# Nanobody mutations against a response regulator receiver domain

The target was a response regulator receiver domain-containing protein from the Rhizobium/Agrobacterium group, possibly one domain of a longer chain: MENLKPCQKVLIVEDQYLIAMMIEDAVISAGFDVCGMAACRQDAVDLFDETDIALVDVNLRDSKTGPDIGAELAAAGKTVIFMTGNPE

The starting design was a nanobody (VHH): EVQLQASGGGLVQPGGSLRLSCAASGIVSKIKILSWYRQAPGKQREVVATIADDGDTQYQDSVEGRFTISRDMAKNTVYLQMNSLKPEDTAVYFCNARLGTSARDVYWGQGTQVTVSS

Predicted structure:
């Protein structure tokens, strides 16, 4: 069993940069590390291995990729939190 | 590697103006987003303005209409023109560069103090 537990690493999936940076600031203030910000599925997939928790906006420009990204992360055993009025 | 040098802070009266500069050096051709952040004593750091490599700009609501972010691509320098300054704008201002999606590709400059006091 590990004697040290690393900080949880958060991936932010958001295509509006200012919003993503505001979320990043809040996440860091809460004591988590941010592994990155992704505006699309491919960028998110590239960061899966570094991710423990994903904050996913379901209203990305292509409107369908947020839930799909969340499902892929959940299947990989990651914690997923959707950002919107219609979370799944 | 990217290094950022911020300057232009100072003491100004309410209603005054300051222009912050942030010169970027290193692998500057890969920079995707340049930003200004600020942090007041005892408060959380907050993003103030962003400018993307396509020229798109975004502003925090509290500064929109008063602050303007711009850049000189030939000099690899980003600016923050701050007009109609208020005491609540008092903070250390930091510039930030993002080269991609990974947090490992994010670079910060040293802060420059802005004080708005009557």

The site on the target included a helical surface with exposed Tyr17, Leu18, Met21 and Met22 beside acidic Glu24 and Asp25. Next to it ran the loop and strand from Val34 to Ala38, with Asp43, Leu47 and Glu50 in a nearby helix. The nanobody met the first surface mainly with CDR1, CDR2 and framework residues, while CDR3 reached along the strand.

All structures and binding effects here came from a predictive model, and none was measured in a laboratory. Numbering is sequential along each chain, not by an antibody scheme. Mutated residues are always the nanobody's, and their contact partners the target's. Each variant was made from and compared with the parent, the best design up to then, and its mutations were dropped unless stated otherwise.

Variant 1. I33V/T101A shortened two side chains. Ile33 in CDR1 had rested on Tyr17 and Met21, while Thr101 in CDR3 had touched Asp43 and formed a backbone hydrogen bond with Met37. The predicted effect was positive, and this became the parent. Val33 kept only Tyr17, the nanobody's Ser35 picked up Met21, and Ala101 retained the threonine's contacts. Smaller side chains may have let the surfaces settle together, though neither mutation could be credited alone.

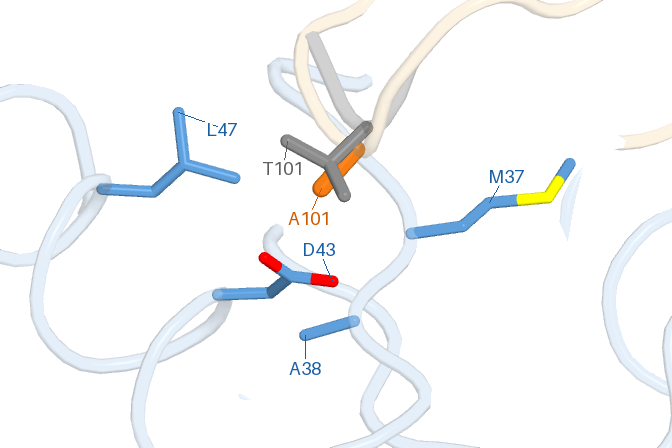
T101A near the target's Met37, Ala38, Asp43 and Leu47, with the old side chain gray, the new one orange and target residues blue. Here and below, any dashes link polar atoms that lie close in one sampled model; the description keeps to bonds found in a majority of the models.

Variant 2. L34T/T50F changed Leu34 in CDR1, which had no stable target contact, and Thr50 in CDR2, which lay against Leu18 and Met21. Computed binding stayed about level, so the parent stood. Phe50 added Tyr17 to those partners, but the nanobody's Tyr37 left Met21, Ala52 left Tyr17, and Gln58 lost its hydrogen bond to the Leu18 backbone. Gains and losses seemed to cancel.

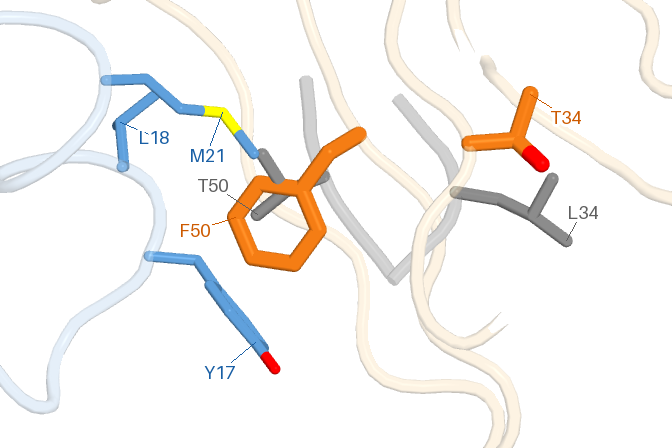
T50F and L34T with the target's Tyr17, Leu18 and Met21.

Variant 3. S35R/R98E replaced Ser35 in CDR1, which touched Met21, and Arg98 in CDR3, which lay along Met37. The variant was predicted to bind much more weakly, and it could not be placed reliably on the target. Plausibly, arginine crowded Met21, or glutamate was repelled by the target's nearby Glu24.

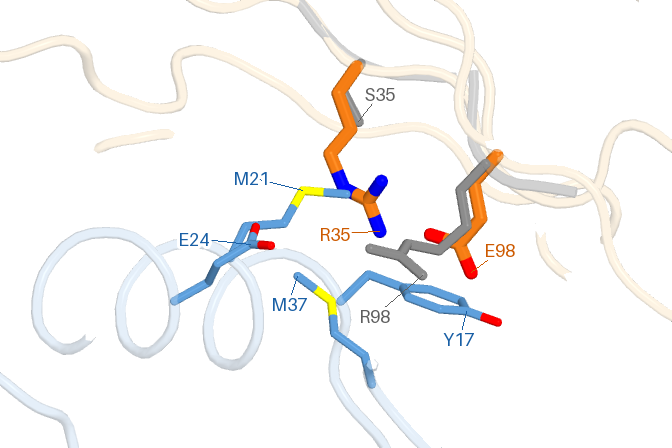
R98E and S35R laid onto the parent's pose, with the target's Tyr17, Met21, Glu24 and Met37.

Variant 4. K32I/Q58S/A101L altered all three CDRs. Lys32 had grazed Tyr17, Gln58 had touched Leu18 and hydrogen-bonded to its backbone, and Ala101 had met Met37 and Asp43. Computed binding went down sharply. Ser58 lost the hydrogen bond, Ile32 remained peripheral, and although Leu101 added packing against Met37, the nanobody's Ser35 and Tyr37 both left Met21. The missing bond or the extra bulk could have been responsible.

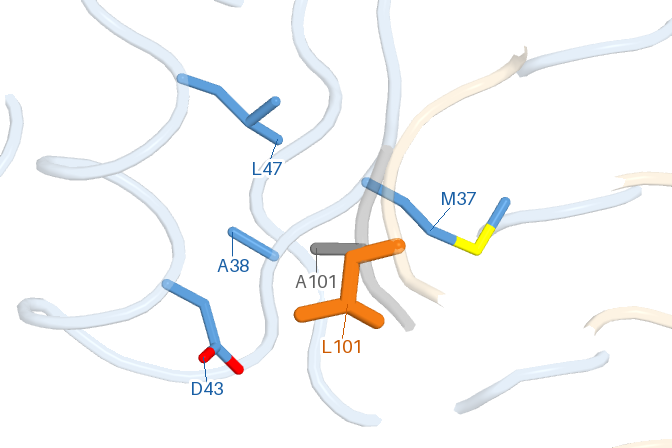
A101L beside the target's Met37, Ala38, Asp43 and Leu47.

Variant 5. A101W/R104K enlarged Ala101, beside Met37 and Asp43, and replaced Arg104 in CDR3, which formed a salt bridge with Glu50. The pair was expected to reduce affinity. Trp101 reached Tyr17 and hydrogen-bonded to Asp43, but Lys104 only brushed Glu50. Positive charge alone did not preserve the bridge, perhaps because lysine lacks arginine's reach and broad hydrogen-bonding group, and the tryptophan's new contacts apparently did not compensate.

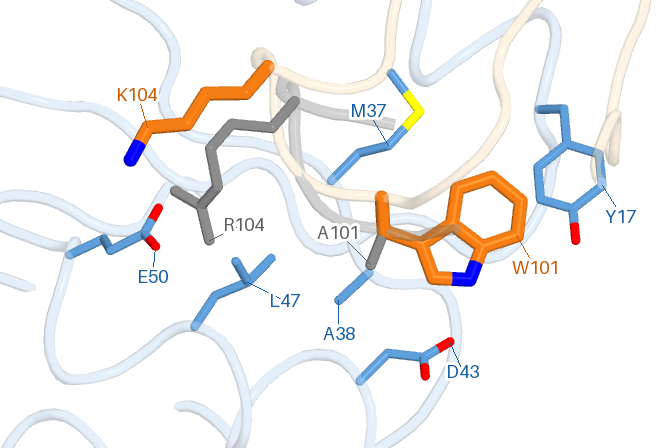
A101W and R104K with the target's Tyr17, Met37, Ala38, Asp43, Leu47 and Glu50.

Variant 6. K32L/S35I/R104D changed Lys32 at the edge of Tyr17, Ser35 against Met21, and Arg104, the partner of Glu50. The predicted effect was negative. Leu32 stayed marginal and Ile35 touched Met21, while the nanobody's Thr50 traded Met21 for Tyr17. Asp104 held no lasting contact. Swapping a salt bridge for a like charge probably contributed to the loss.

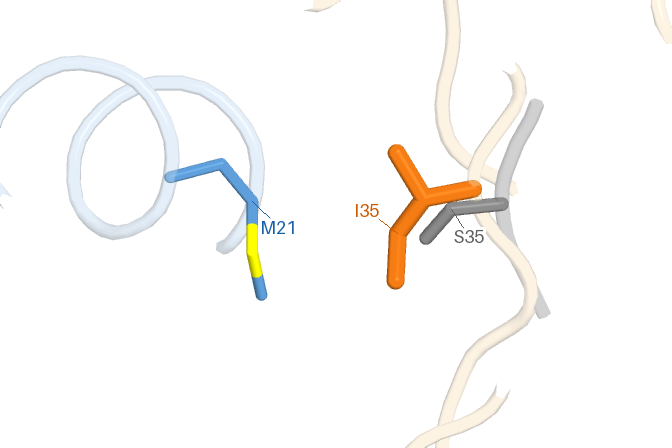
S35I next to the target's Met21.

Variant 7. S102L/A103L/R104Y rewrote a stretch of CDR3. Ser102 had skimmed Cys35, Gly36 and Leu47, Ala103 had paired backbones with Cys35, and Arg104 had bridged to Glu50. This variant was predicted to bind far more weakly. The loop slipped along the strand: Leu102 took over the Met37 backbone bond from Ala101, Leu103 moved to Tyr17 and Met37, and Tyr104 landed on Cys35. Greater hydrophobic bulk seemed a poor exchange for the Cys35 backbone bond and the salt bridge.

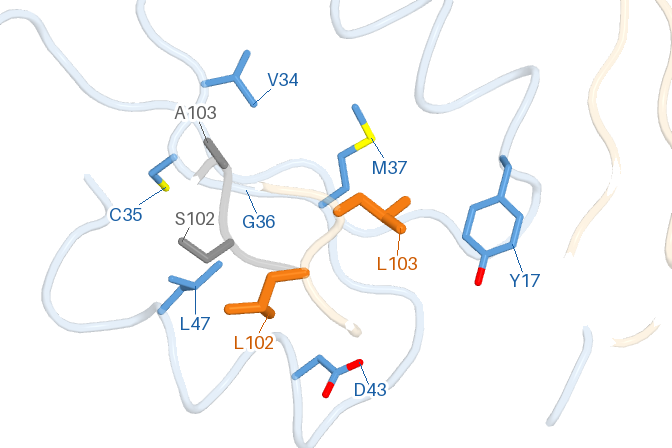
S102L and A103L with the target's Tyr17, Val34 to Met37, Asp43 and Leu47.

Variant 8. L34T/T50F/Y59D combined the mutations of variant 2, at non-contacting Leu34 and at Thr50 over Leu18 and Met21, with a change to Tyr59 in CDR2, which grazed Leu18. Computed binding went up, and all three mutations passed into the new parent. Phe50 covered Tyr17, Leu18 and Met21, framework Arg45 gained a salt bridge to Glu24, and framework Gln60 reached Met22. Comparison with variant 2 pointed to Y59D as the difference in this background. Asp59 itself hardly met the target, so its effect was probably indirect, perhaps through neighbouring Gln60.

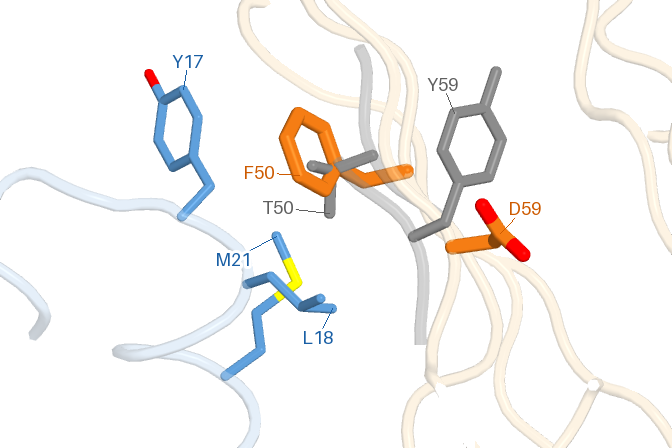
T50F and Y59D with the target's Tyr17, Leu18 and Met21.

Variant 9. S35A/F50L changed Ser35, now only lightly touching Met21, and Phe50, which spanned Tyr17, Leu18 and Met21. Predicted affinity was essentially unchanged, and the parent was kept. Leu50 reached the same residues, Ala35 and the nanobody's Val33 met Met21, and Gln58 regained its bond to the Leu18 backbone. An aliphatic side chain could apparently cover this patch too, at least alongside Ala35.

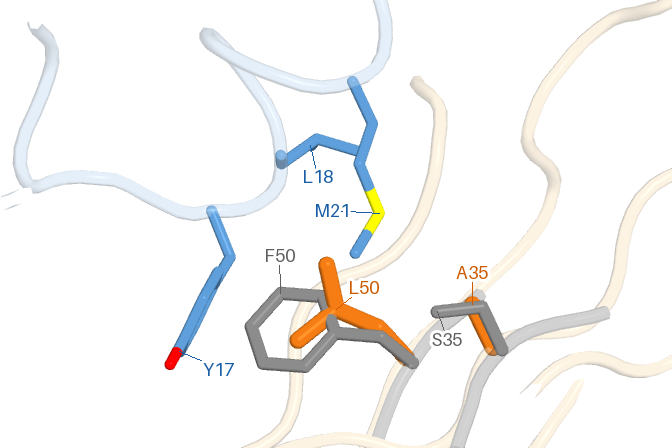
F50L and S35A with the target's Tyr17, Leu18 and Met21.

Variant 10. D59L/R98H replaced Asp59, on the fringe of Leu18, and Arg98, which in this parent both lay along Met37 and formed a salt bridge with Glu24. The predicted effect was strongly negative. His98 kept Met37 but not the bridge, as would be expected of a shorter, mostly neutral residue. The nanobody's Arg45 also lost Glu24, and Gln60 lost Met22. Leaving Glu24 unpaired was a likely cost, though Leu59 may have shared the blame.

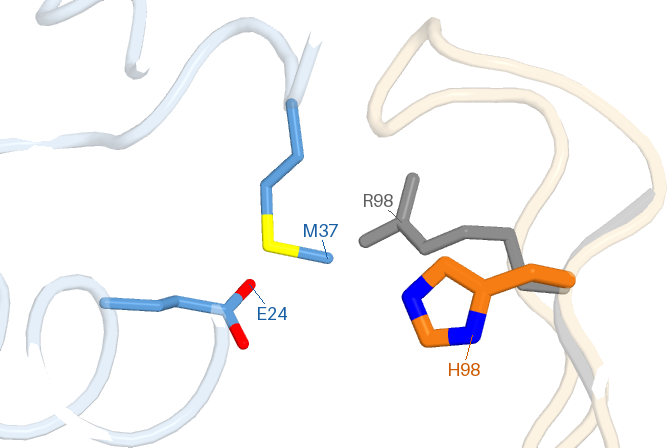
R98H near the target's Glu24 and Met37.

Variant 11. F50T/S102R restored threonine in place of Phe50, over Tyr17, Leu18 and Met21, and lengthened Ser102, loosely associated with Cys35, Gly36 and Leu47. Computed binding went down. Arg102 formed a salt bridge with Glu50, bonded to the Asp46 backbone and touched Leu47. However, Thr50 did not reach Tyr17, and the nanobody's Arg98 lost its bridge to Glu24. Those losses may have outweighed the new contacts.

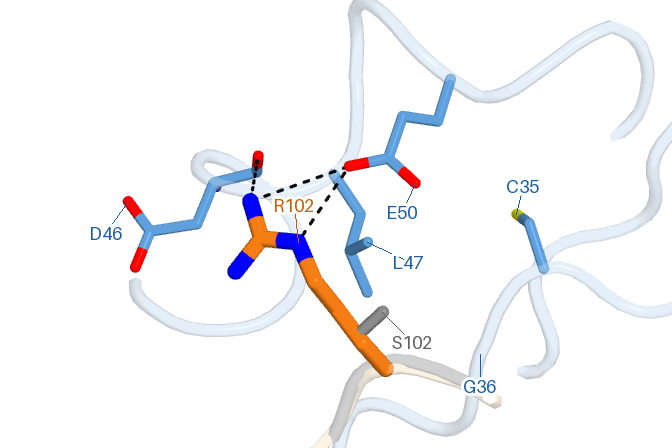
S102R with the target's Cys35, Gly36, Asp46, Leu47 and Glu50.

Variant 12. S35D/R98N/S102G altered Ser35 near Met21, Arg98 against Glu24 and Met37, and Ser102 at the edge of the strand. These mutations were expected to reduce affinity greatly, and no dependable binding arrangement emerged. As in variant 3, a charge at position 35 came with the removal of Arg98, so the two explanations could not be separated. Glycine may also have loosened CDR3.

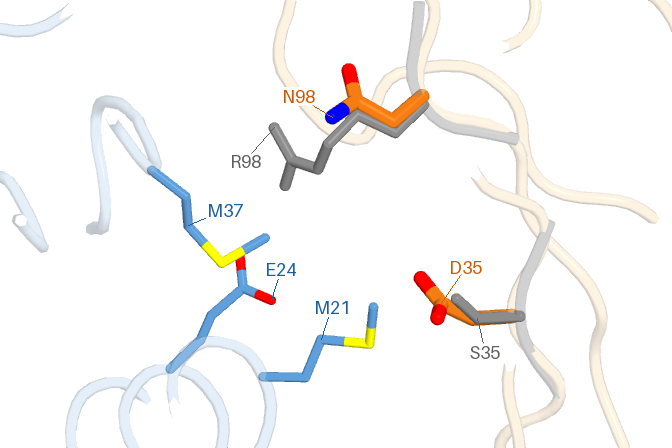
R98N and S35D superimposed on the parent's pose, with the target's Met21, Glu24 and Met37.

Variant 13. D59E/A101G lengthened Asp59, which grazed Leu18, and removed the methyl group of Ala101, the residue meeting Met37 and Asp43. The variant was predicted to bind more weakly. Glu59 stayed peripheral, while Gly101 kept the Met37 backbone bond but lost Asp43. The methyl group may have supplied useful packing and restrained the loop.

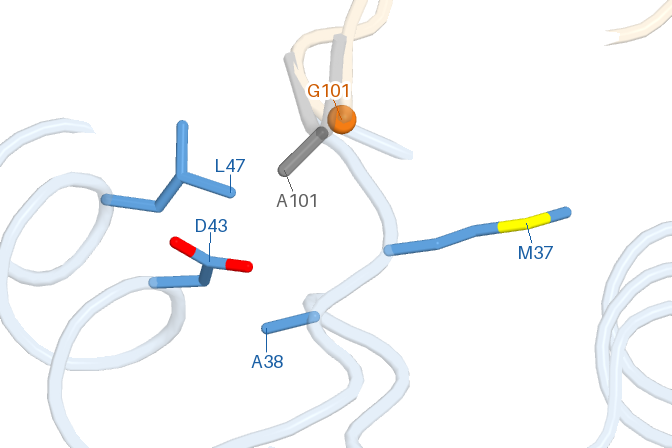
A101G beside the target's Met37, Ala38, Asp43 and Leu47.

Variant 14. F50R/R104N put a charge in place of Phe50, on Tyr17, Leu18 and Met21, and removed the charge of Arg104, opposite Glu50. Computed binding fell steeply. The nanobody shifted, with Arg50 giving up Tyr17 and bridging to Asp25, while framework Arg45 lost both Glu24 and Asp25. Asn104 found no stable partner. The new arginine appeared to displace an existing one, undoing more than it added.

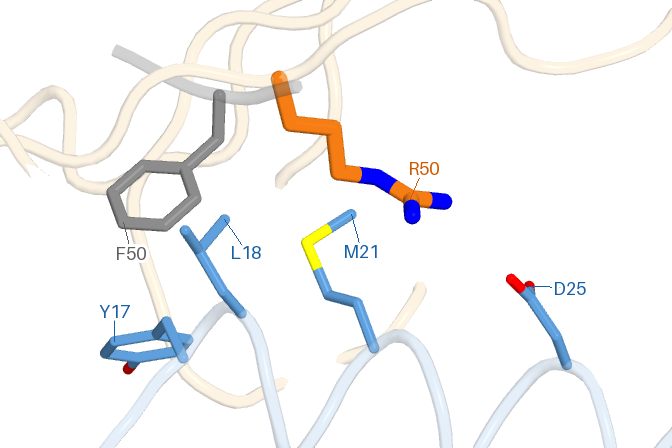
F50R with the target's Tyr17, Leu18, Met21 and Asp25.

Variant 15. F50L/A103P changed Phe50, on the patch around Leu18, and Ala103, whose backbone bonded to Cys35. The predicted effect was negative. Leu50 kept the phenylalanine's partners, though the nanobody's Gln60 left Met22. Pro103 still touched Cys35 but lost the hydrogen bond. Since F50L was tolerated in variant 9, proline, which has no backbone NH to donate, was the likelier cause.

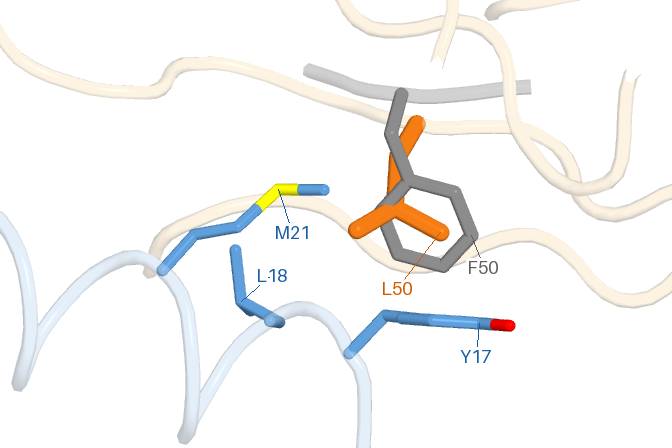
F50L against the target's Tyr17, Leu18 and Met21.

Variant 16. V33D/A52T/R104N replaced Val33, which rested on Tyr17, Ala52 in CDR2, which brushed the same ring, and Arg104, paired with Glu50. The combination was expected to reduce affinity. Thr52 made firmer contact with Tyr17, but Asp33 only skirted Tyr17 and Met21, and Asn104 again lacked a partner. Both a charge beside this nonpolar surface and the lost bridge were plausible costs.

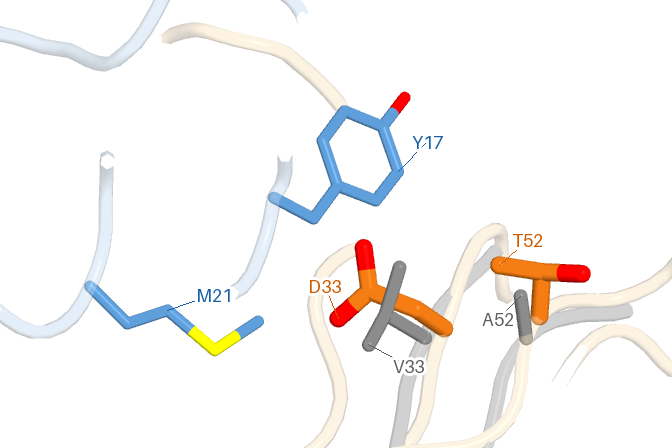
V33D and A52T with the target's Tyr17 and Met21.

Variant 17. K32V/A101T changed Lys32, which had no consistent contact in this parent, and returned Ala101, beside Met37 and Asp43, to threonine. Computed binding went down. Thr101 kept the same contacts, while Val32 grazed Tyr17 and the nanobody's Val33 lost its hold there. The result agreed with variant 1 in favoring alanine, but a disturbed CDR1 could equally have explained it.

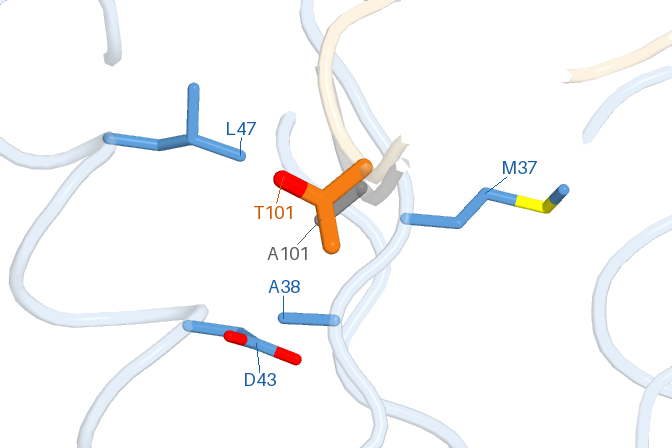
A101T near the target's Met37, Ala38, Asp43 and Leu47.

Variant 18. S35Y/D59L introduced larger residues at Ser35 and Asp59, which lightly touched Met21 and Leu18 respectively. The variant was predicted to bind much more weakly. Tyr35 pressed against Tyr17 and Met21, but the nanobody's Phe50 lost Met21, Val47 lost its backbone hydrogen bond with Asp25, and Gln44 left Ser29. The ring may have acted as a wedge, although D59L had also accompanied the large drop in variant 10.

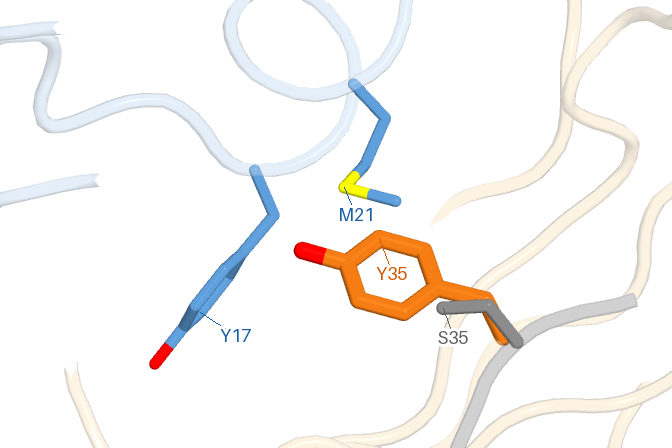
S35Y with the target's Tyr17 and Met21.

Variant 19. V33Y/R98G/R104Y changed Val33, on Tyr17, along with Arg98, against Glu24 and Met37, and Arg104, opposite Glu50. The predicted effect was negative and large. Tyr33 added Met21, but the nanobody's Phe50 lost Leu18, Gly98 made no stable contact, and Tyr104 only brushed Lys9 and Glu50. Losing both CDR3 salt bridges probably mattered most.

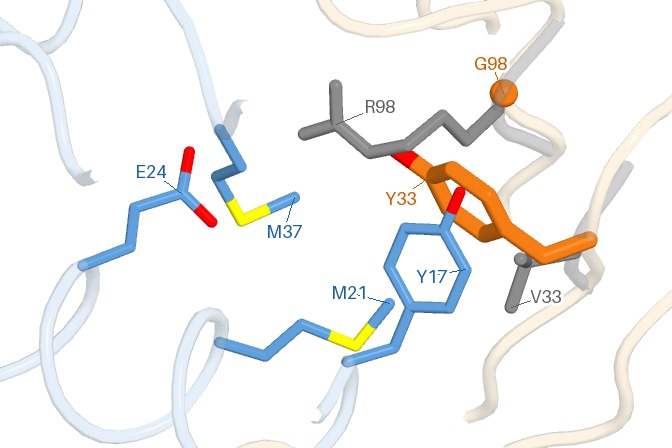
V33Y and R98G with the target's Tyr17, Met21, Glu24 and Met37.

The best design was variant 8, carrying I33V/L34T/T50F/Y59D/T101A. It was predicted to bind much more tightly than the start, with moderate confidence in its modelled interface.

Its sequence was: EVQLQASGGGLVQPGGSLRLSCAASGIVSKIKVTSWYRQAPGKQREVVAFIADDGDTQDQDSVEGRFTISRDMAKNTVYLQMNSLKPEDTAVYFCNARLGASARDVYWGQGTQVTVSS

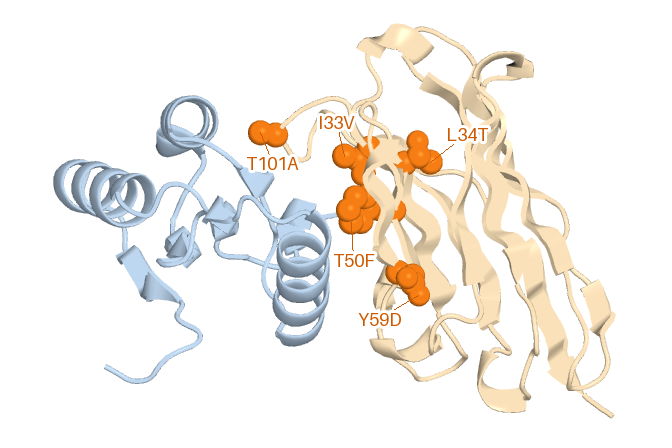
The whole final complex, with the target pale blue, the nanobody pale orange and side chains that differ from the start as orange spheres.

For this target, the predictions favored nonpolar cover over its Tyr17, Leu18, Met21 and Met22, provided by the nanobody's Val33, Val47 and Phe50, with Gln58 and Gln60 at the rim. Leucine was a workable alternative at position 50, and position 35 did best as serine or alanine. Asp59 was favored despite making little contact.

Around that patch, the predictions favored arginines facing the target's acids: Arg45 for Glu24 and Asp25, Arg98 for Glu24, and Arg104 for Glu50. Every variant that replaced Arg98 or Arg104 lost computed binding, although each carried other mutations too. Along the target's strand, they favored alanines at 101 and 103, with backbones free to hydrogen-bond to Met37 and Cys35.

The changes to avoid, on the same predicted evidence, were bulk or charge at 35, charge at 33 or 50, leucine at 59, large residues at 101 to 103, glycine at 101 and proline at 103. New contacts generally did not pay when existing salt bridges or backbone bonds were lost along the way.